# Mutating a minibinder against a C39 peptidase domain

The binder covers the edge of a β-strand, the loop that follows it and the side of a nearby helix. This surface belongs to a cysteine peptidase family C39 domain-containing protein from Gammaproteobacteria. Every structure and outcome here is a prediction, and none rests on a binding measurement.

Target sequence: MKQLTLTGCGAACGEMLLRDRYIFVTQNVIGTELTSMTSLANKLNKFDVGWEGNAVSESSLYALSNTGSWGAMIWDSGSKVGHWVLVKGVDDAGNVIIYDPYQGSRYLMTEQEFKEVWNGHSVYKP

Starting binder, 66 residues: MTFYRQVGEWAVEIRIEPVGEYRRARVRAVRGAEERRFTFITFSSDVENDEAFAAMVVRQLRELLQ

Predicted complex (target, then binder):
């Protein structure tokens, strides 16, 4: 899923999280300006009950990944701006599976690489 | 309002309800013993009526239910 604007990464992430749960909203319904974990969780809760938005410790990676797909805010070292990505889970080799709305890309990070860029802001459904 | 459609081998029930400014379509699709459920949500103003929304849902289901 690809974001529609430079500030749309939260909305695109939210759409992907809902699609993973077979809830299909048009992107204009999701809207824009979903830049914080609280605003994104609140929007998701309008369509699917049980979403939380919290800053969590790095040790939460596996616990969150066991809930299904979840949203993580990562730092781009060059931009100094937080960016929402969907974490699909962690594979058997310990790689973190990322669906990134910026360019509609899918890639892996090692657990160490992910923990270095993840700022702890997270959106998940326990 | 409830619509019944056939999508490939899937028998599909589409229940559409207003929810505030949205229309929500809850879908149950059955093929033999296999069952799948979906939810679709759009602005009420983006579709003329429930039947138009059901048609939009069926178009998406053709890709989802392959």
């Amino acid at each position: 899923m690809k974001q529609l604007t430079l500030t749309g990464c939260g909305a695109a992430c939210g759409e992907m999280l809902l699609r993973d749960r077979y809830i299909f909203v048009t992107q204009n319904v999701i809207g824009t300006e979903l830049t914080s974990m609280t605003s994104l969780a609140n929007k998701l809760n309008k369509f699917d009950v049980g979403w939380e938005g919290n800053a969590v410790s790095e040790s939460s990676l596996y616990a969150l990944s066991n809930t299904g797909s979840w949203g993580a805010m990562i730092w781009d070292s060059g931009s100094k701006v937080g960016h929402w990505v969907l974490v699909k889970g962690v594979d058997d080799a310990g790689n973190v599976i990322i669906y990134d709305p910026y360019q509609g890309s899918r890639y892996l990070m090692t657990e160490q690489e992910f923990k270095e860029v993840w700022n702890g802001h997270s959106v998940y459904k326990p | 309002m409830t619509f019944y459609r056939q999508v490939g081998e899937w028998a599909v029930e589409i229940r559409i309800e207003p929810v505030g400014e949205y229309r929500r379509a809850r879908v149950r699709a059955v093929r033999g013993a296999e069952e799948r459920r979906f939810t679709f949500i759009t602005f009420s103003s983006d579709v003329e009526n429930d039947e138009a929304f059901a048609a939009m849902v069926v178009r998406q289901l053709r890709e989802l239910l392959q």

The binder's fourth strand pairs with the target through backbone hydrogen bonds, with its third strand and its helix on either side. All mutations are in the binder. Each step modifies the parent sequence, meaning the best design so far.

## The paired strand and its neighbours

Binder F38 lies against target Y22 and F24, and F43 against target N28 and V29, while R37 and T42 only graze the surface. Is a variant with R37A, F38R, T42A and F43Y a downgrade from the parent sequence? Yes, a large predicted downgrade. No reliable complex emerges. Putting a charged arginine against two aromatic rings may be part of the cost.

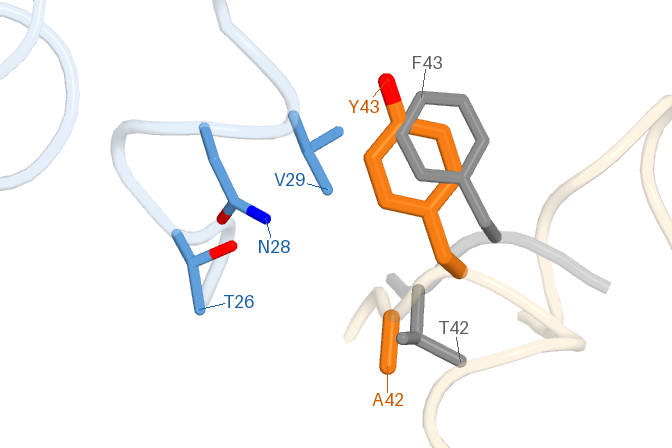
F43Y and T42A near target T26, N28 and V29, with old side chains gray, new ones orange and target residues blue. In every panel, a dashed line is a polar contact in that particular model; the description keeps to bonds found in a majority of the models.

Binder Y22, on the third strand, touches target V29 and F47. Binder I41 touches target V25 and F47 and forms backbone hydrogen bonds with F24 and T26. How do Y22H and I41M affect the favourability of binding? It is predicted to fall sharply. The placement becomes uncertain, perhaps because polar histidine and flexible methionine fit this hydrophobic patch poorly.

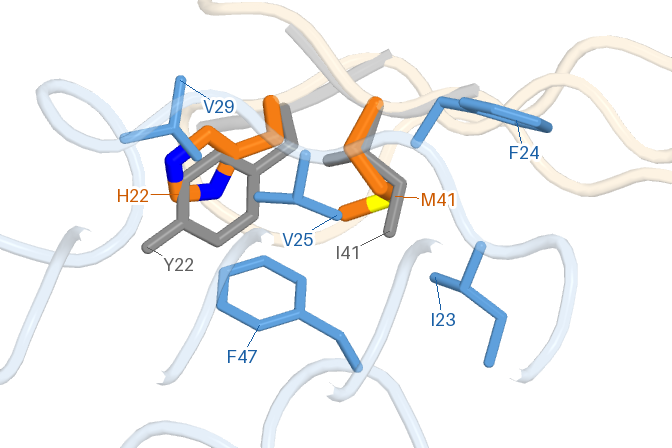
I41M and Y22H beside target V25, V29 and F47.

Binder R37 brushes target Y22, and T42 brushes target T26 and V29. Would a variant with R37S and T42Y outcompete the parent sequence? No, it is expected to lose. The binder cannot be placed reliably, a result that such faint original contacts do not explain.

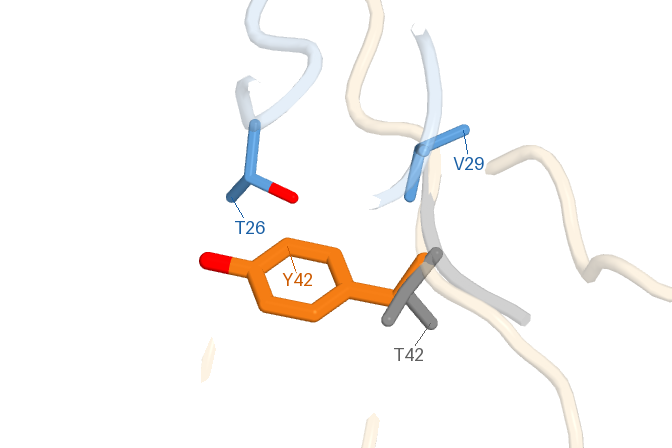
T42Y beside target T26 and V29.

Binder F38, F40 and F43 cover target Y22, F24, N28 and V29, while T39 pairs with the target backbone and touches I23. Would F38I, T39Y, F40R and F43H be a gain or a loss? A large predicted loss. No dependable complex forms, plausibly because so much hydrophobic cover changes at once.

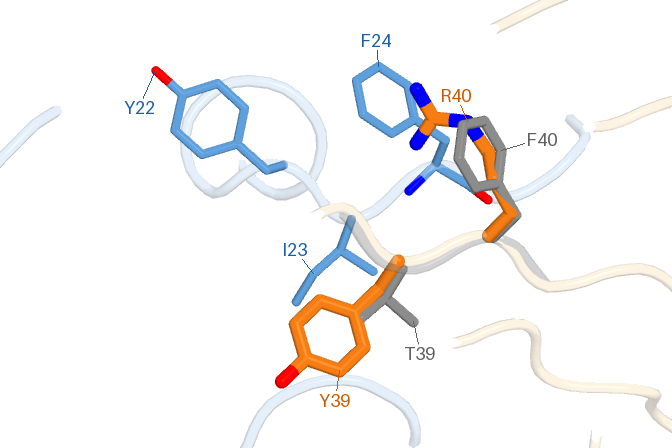
T39Y and F40R near target Y22, I23 and F24, with the variant laid onto the earlier design's pose.

Binder F38 meets target Y22 and F24, and F43 meets target N28 and V29. In which direction do F38Y and F43L shift affinity? Upward, by prediction, and both mutations enter the parent sequence. Y38 keeps its aromatic neighbours and L43 keeps target N28, although the V29 contact and a hydrogen bond from binder D46 to N28 disappear. The contacts do not explain the gain.

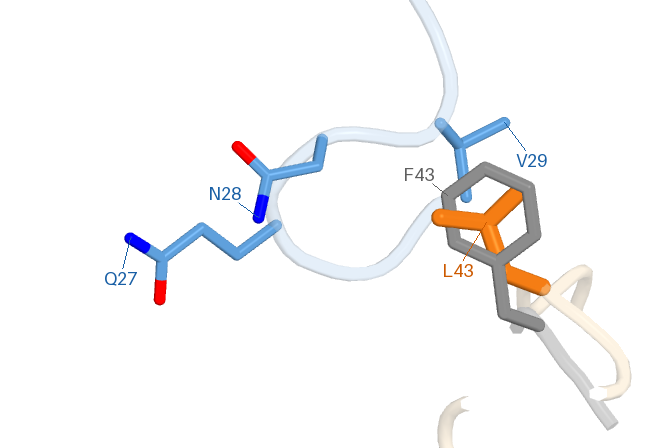
F43L beside target Q27, N28 and V29.

## The target's loop, helix and exposed phenylalanine

Binder Y22 now hydrogen-bonds to target K43 as well as touching V29 and F47, and L43 rests on target N28. Suppose Y22F and L43I were present: would the binder be poorer? Yes, much poorer in the model. Its position is unresolved. Phenylalanine lacks the hydrogen-bonding hydroxyl, and isoleucine branches closer to the backbone than leucine, so either could contribute.

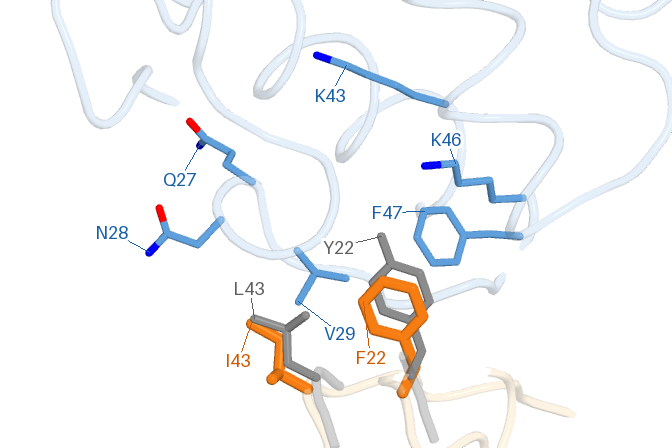
Y22F and L43I near target N28, V29, K43 and F47.

Binder F40 covers target F24, and L43 contacts target N28. Should F40A with L43N count as a downgrade? Yes, a large computed one. No trustworthy complex appears. Alanine is probably too short to shield F24, and asparagine gives up leucine's nonpolar surface.

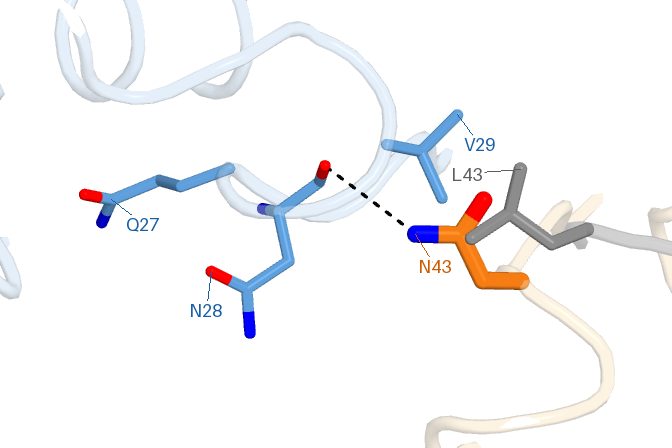
L43N beside target Q27, N28 and V29.

Binder V19 has no steady target contact, whereas I41 reaches target V25 and F47 and bonds to the backbone of F24 and T26. What do V19P and I41A do to the favourability of binding? They are predicted to lower it. A41 loses V25 and the T26 bond, L43 shifts from target N28 to V29, and binder Y22 and R24 reach target K46. The binder may be resettling around a gap left by alanine, though proline could also disturb its fold.

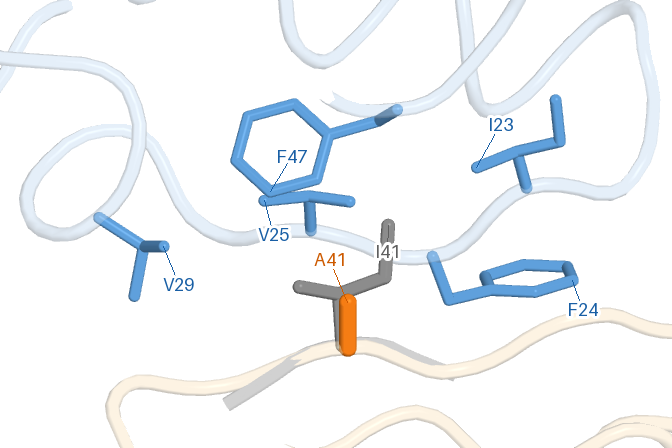
I41A beside target F24, V25 and F47.

Binder F40 and I41 engage target F24, V25 and F47, while D46 skims target Q27 and M56 skims T26. Would a variant with F40S, I41V, D46H and M56K outcompete the parent sequence? No, it is expected to lose heavily. Its placement is unreliable, perhaps because two central side chains shrink together.

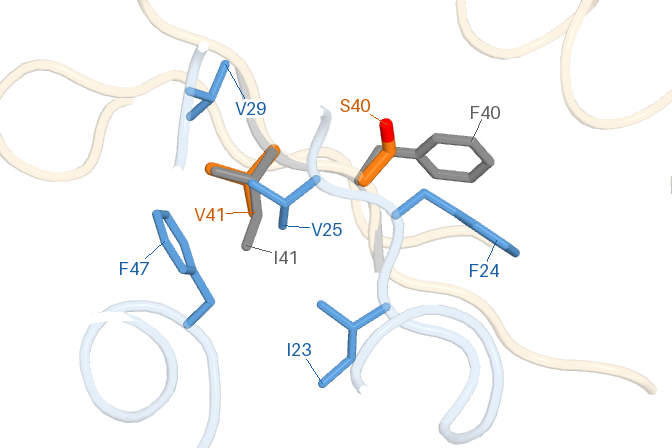
I41V and F40S near target F24, V25 and F47.

## The strand edge and the binder's helix

Binder T39 touches target I23 and pairs with the backbone of Y22 and F24. Helix residue L64 touches target F24, while E17 and Q60 make no steady contact. Are E17R, T39I, Q60M and L64I a gain or a loss? A large predicted gain, and all four are carried forward. I39 and I64 keep the old contacts, R17 stays clear of the target, and M60 reaches target T26. Added nonpolar surface against I23 and T26 may help, but no mutation is tested alone.

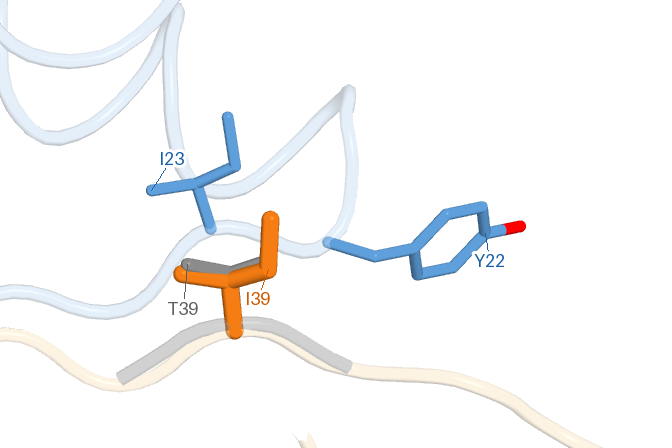
T39I beside target Y22 and I23.

Binder Y38, I39 and I64 surround target Y22, I23 and F24, and R17 lies outside the interface. Which way do R17E, Y38F, I39T and I64L move affinity? Downward, in the prediction. The contact partners stay the same. These reversions leave M60 in place, which suggests that it is not the sole source of the parent sequence's advantage.

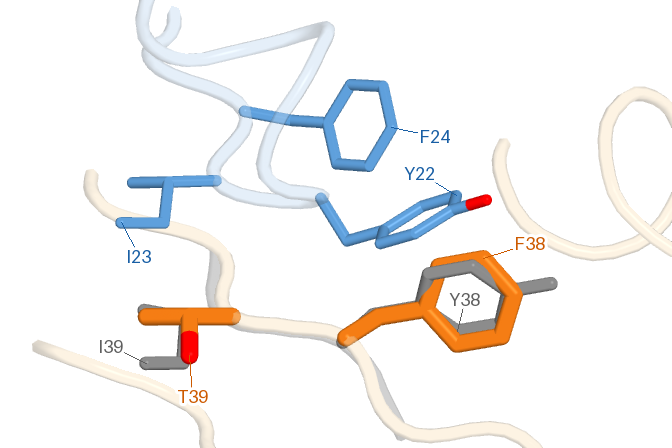
I39T and Y38F beside target Y22, I23 and F24.

Binder I41 sits against target V25 and F47 and bonds to the backbone of F24 and T26. In this parent sequence, T42 also touches and hydrogen-bonds to target T26. With I41F and T42N, would the binder be poorer? Yes, far poorer by prediction. F41 adds target I23, but both positions lose their bonds to T26, and L43 leaves target N28. This end of the strand pairing appears to loosen.

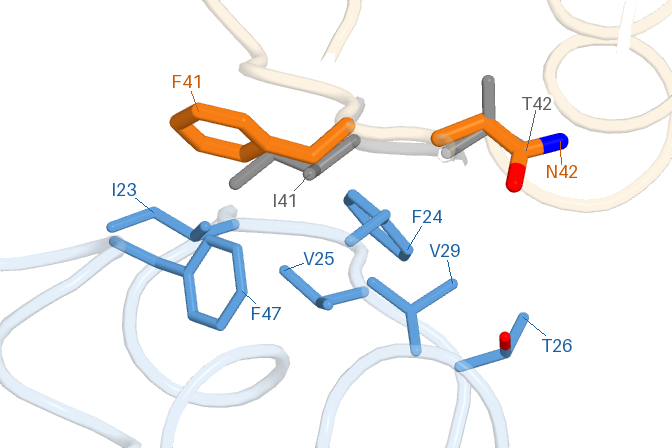
I41F and T42N near target I23, V25, T26 and F47.

Binder I41 contacts target V25 and F47, and L43 contacts target N28. Is exchanging their side chains, through I41L and L43I, a downgrade? Yes, a large modelled downgrade. The complex cannot be predicted reliably. Composition is unchanged, so side-chain shape probably matters at one or both sites.

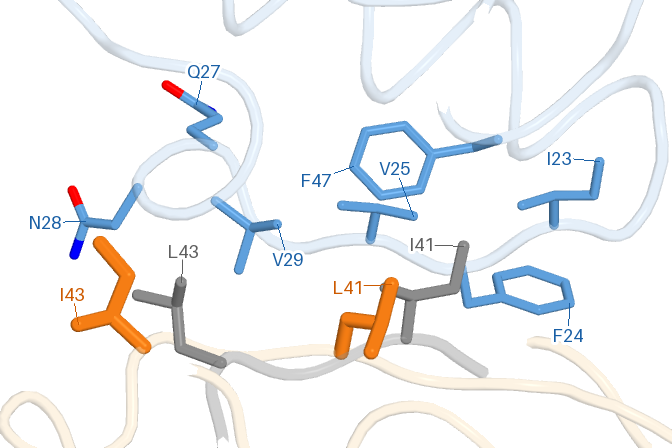
I41L and L43I near target V25, N28, V29 and F47.

Binder Y22 spans target V29 and F47, with L43 next to target N28. How does the favourability of binding respond to Y22I and L43A? It drops steeply in the prediction. I22 retains only F47, and A43 just brushes target T26 and V29. The shorter side chains seem to leave the loop uncovered.

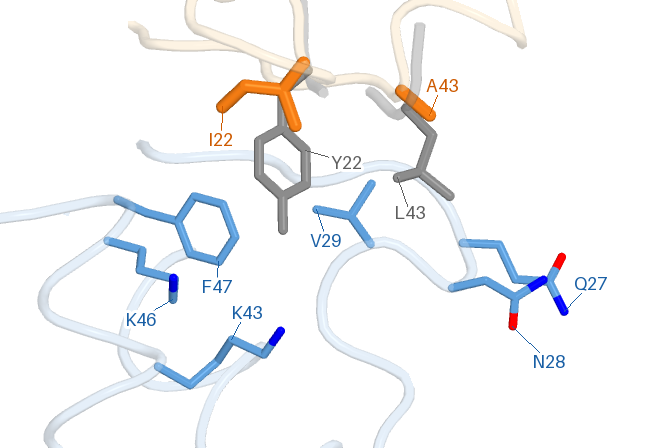
Y22I and L43A near target N28, V29 and F47.

Binder Y22 touches target V29 and F47, F40 and I64 flank target F24, and L43 meets target N28. Could a variant with Y22Q, F40Y, L43P and I64L outcompete the parent sequence? No, it is expected to trail far behind. No credible placement is found. Proline may distort the strand's end, and glutamine removes a ring from the hydrophobic patch.

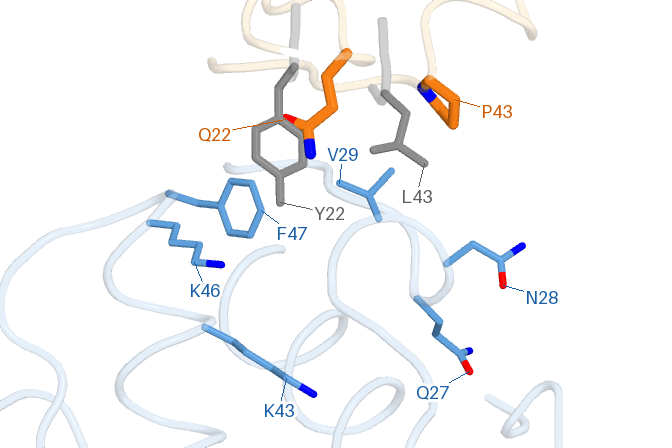
Y22Q and L43P near target N28, V29 and F47.

## The side chains around target I23 and F24

Binder R37 grazes target Y22, Y38 touches target Y22 and F24, I39 touches I23, and I64 touches F24. Do R37L, Y38F, I39K and I64Y bring a gain or a loss? A predicted loss. The contacts persist, and K39 even adds a hydrogen bond to the backbone of target F47. Holding a charge beside nonpolar I23 may cost more than that bond returns, though the other mutations could be responsible.

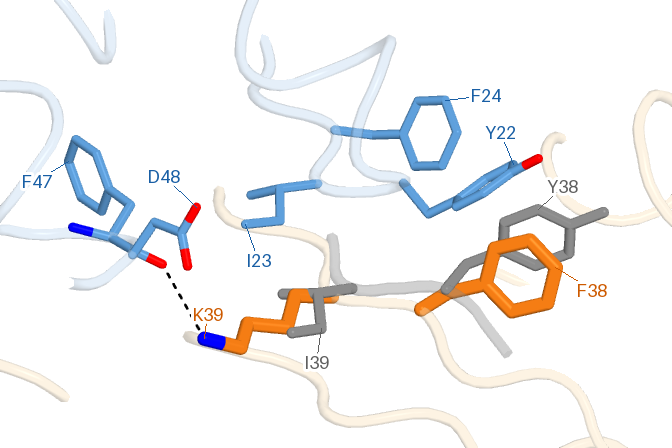
I39K and Y38F near target Y22, I23, F24 and F47.

Binder F40 lies on target F24 and I41 on V25 and F47, while V12 and A55 have no steady contact. In which direction do V12A, F40I, I41Y and A55D shift affinity? It is predicted to rise, and all four join the parent sequence. I40 keeps F24, and Y41 trades V25 for I23 while retaining F47 and the backbone bonds. Binder M56 now rests on target T26, but A12 and D55 stay clear. Unlike the F41 variant, this one keeps T42, which may help it accommodate a ring with the pairing intact.

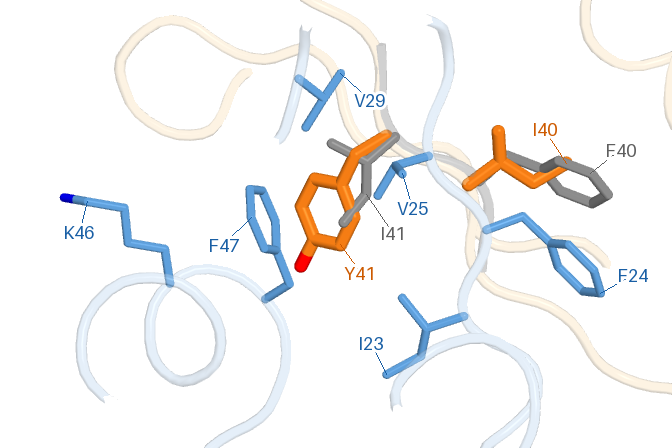
I41Y and F40I near target I23, F24, V25 and F47.

Binder I39 contacts target I23, and I40 contacts target F24. Would I39V and I40M make a poorer binder? Yes, a much poorer one in the model. Both keep their partners, while Y41 gains target V25 and M60 gains F24. However, Y41 and T42 lose their hydrogen bonds to target T26, suggesting that extra packing does not compensate for a fraying strand pair.

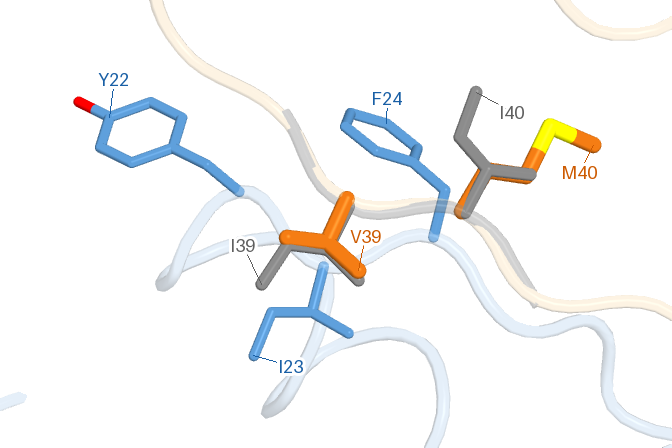
I39V and I40M beside target Y22, I23 and F24.

Binder Y22 covers target V29 and F47, Y38 and I64 border target F24, and T42 bonds to target T26. Is a variant with Y22I, Y38Q, T42A and I64M a downgrade? Yes, a large predicted one. The binder has no dependable placement, plausibly because two aromatic rings and a hydrogen-bonding hydroxyl vanish together.

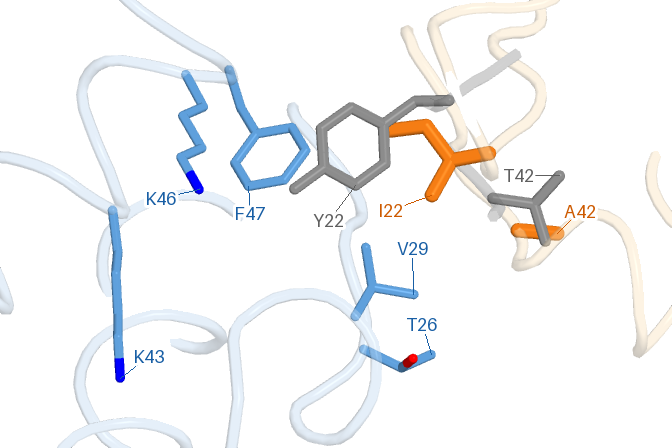
Y22I and T42A near target T26, V29 and F47.

## The whole interface

The best design carries V12A, E17R, F38Y, T39I, F40I, I41Y, F43L, A55D, Q60M and L64I. It is predicted to bind far better than the start, with a confidently modelled interface.

Final binder: MTFYRQVGEWAAEIRIRPVGEYRRARVRAVRGAEERRYIIYTLSSDVENDEAFADMVVRMLREILQ

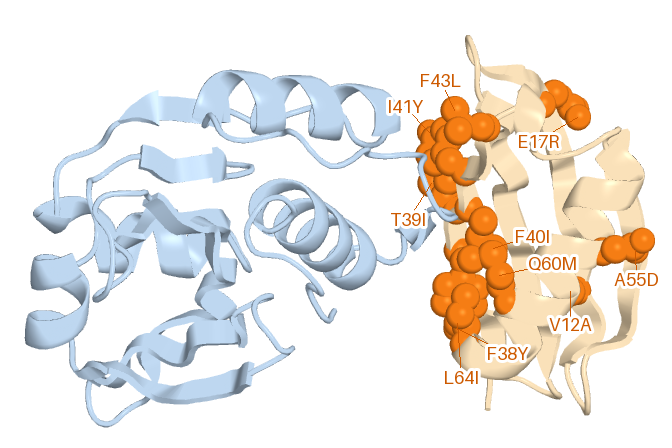
The final complex, with the target pale blue, the binder pale orange and side chains that differ from the start as orange spheres.

The predictions favor an intact strand pairing, with binder positions 39 and 41 bonded to the backbone of target Y22, F24 and T26. They favor hydrophobic or aromatic side chains around it: isoleucine at 39 against target I23, tyrosine at 41 against I23 and F47, and binder Y38, I40 and I64 around target F24. Toward the loop, they favor binder T42 hydrogen-bonded to target T26 with M56 and M60 alongside, L43 on target N28 and V29, and binder Y22 across target V29 and F47.

Because mutations came in groups, these preferences describe combinations. The predictions argue against charged side chains at binder positions 38 to 40, very small ones at 40, 41 or 43, replacing binder Y22 or T42, and changes that loosen the hold on target T26. Even swaps between similar hydrophobic residues can accompany a large predicted loss.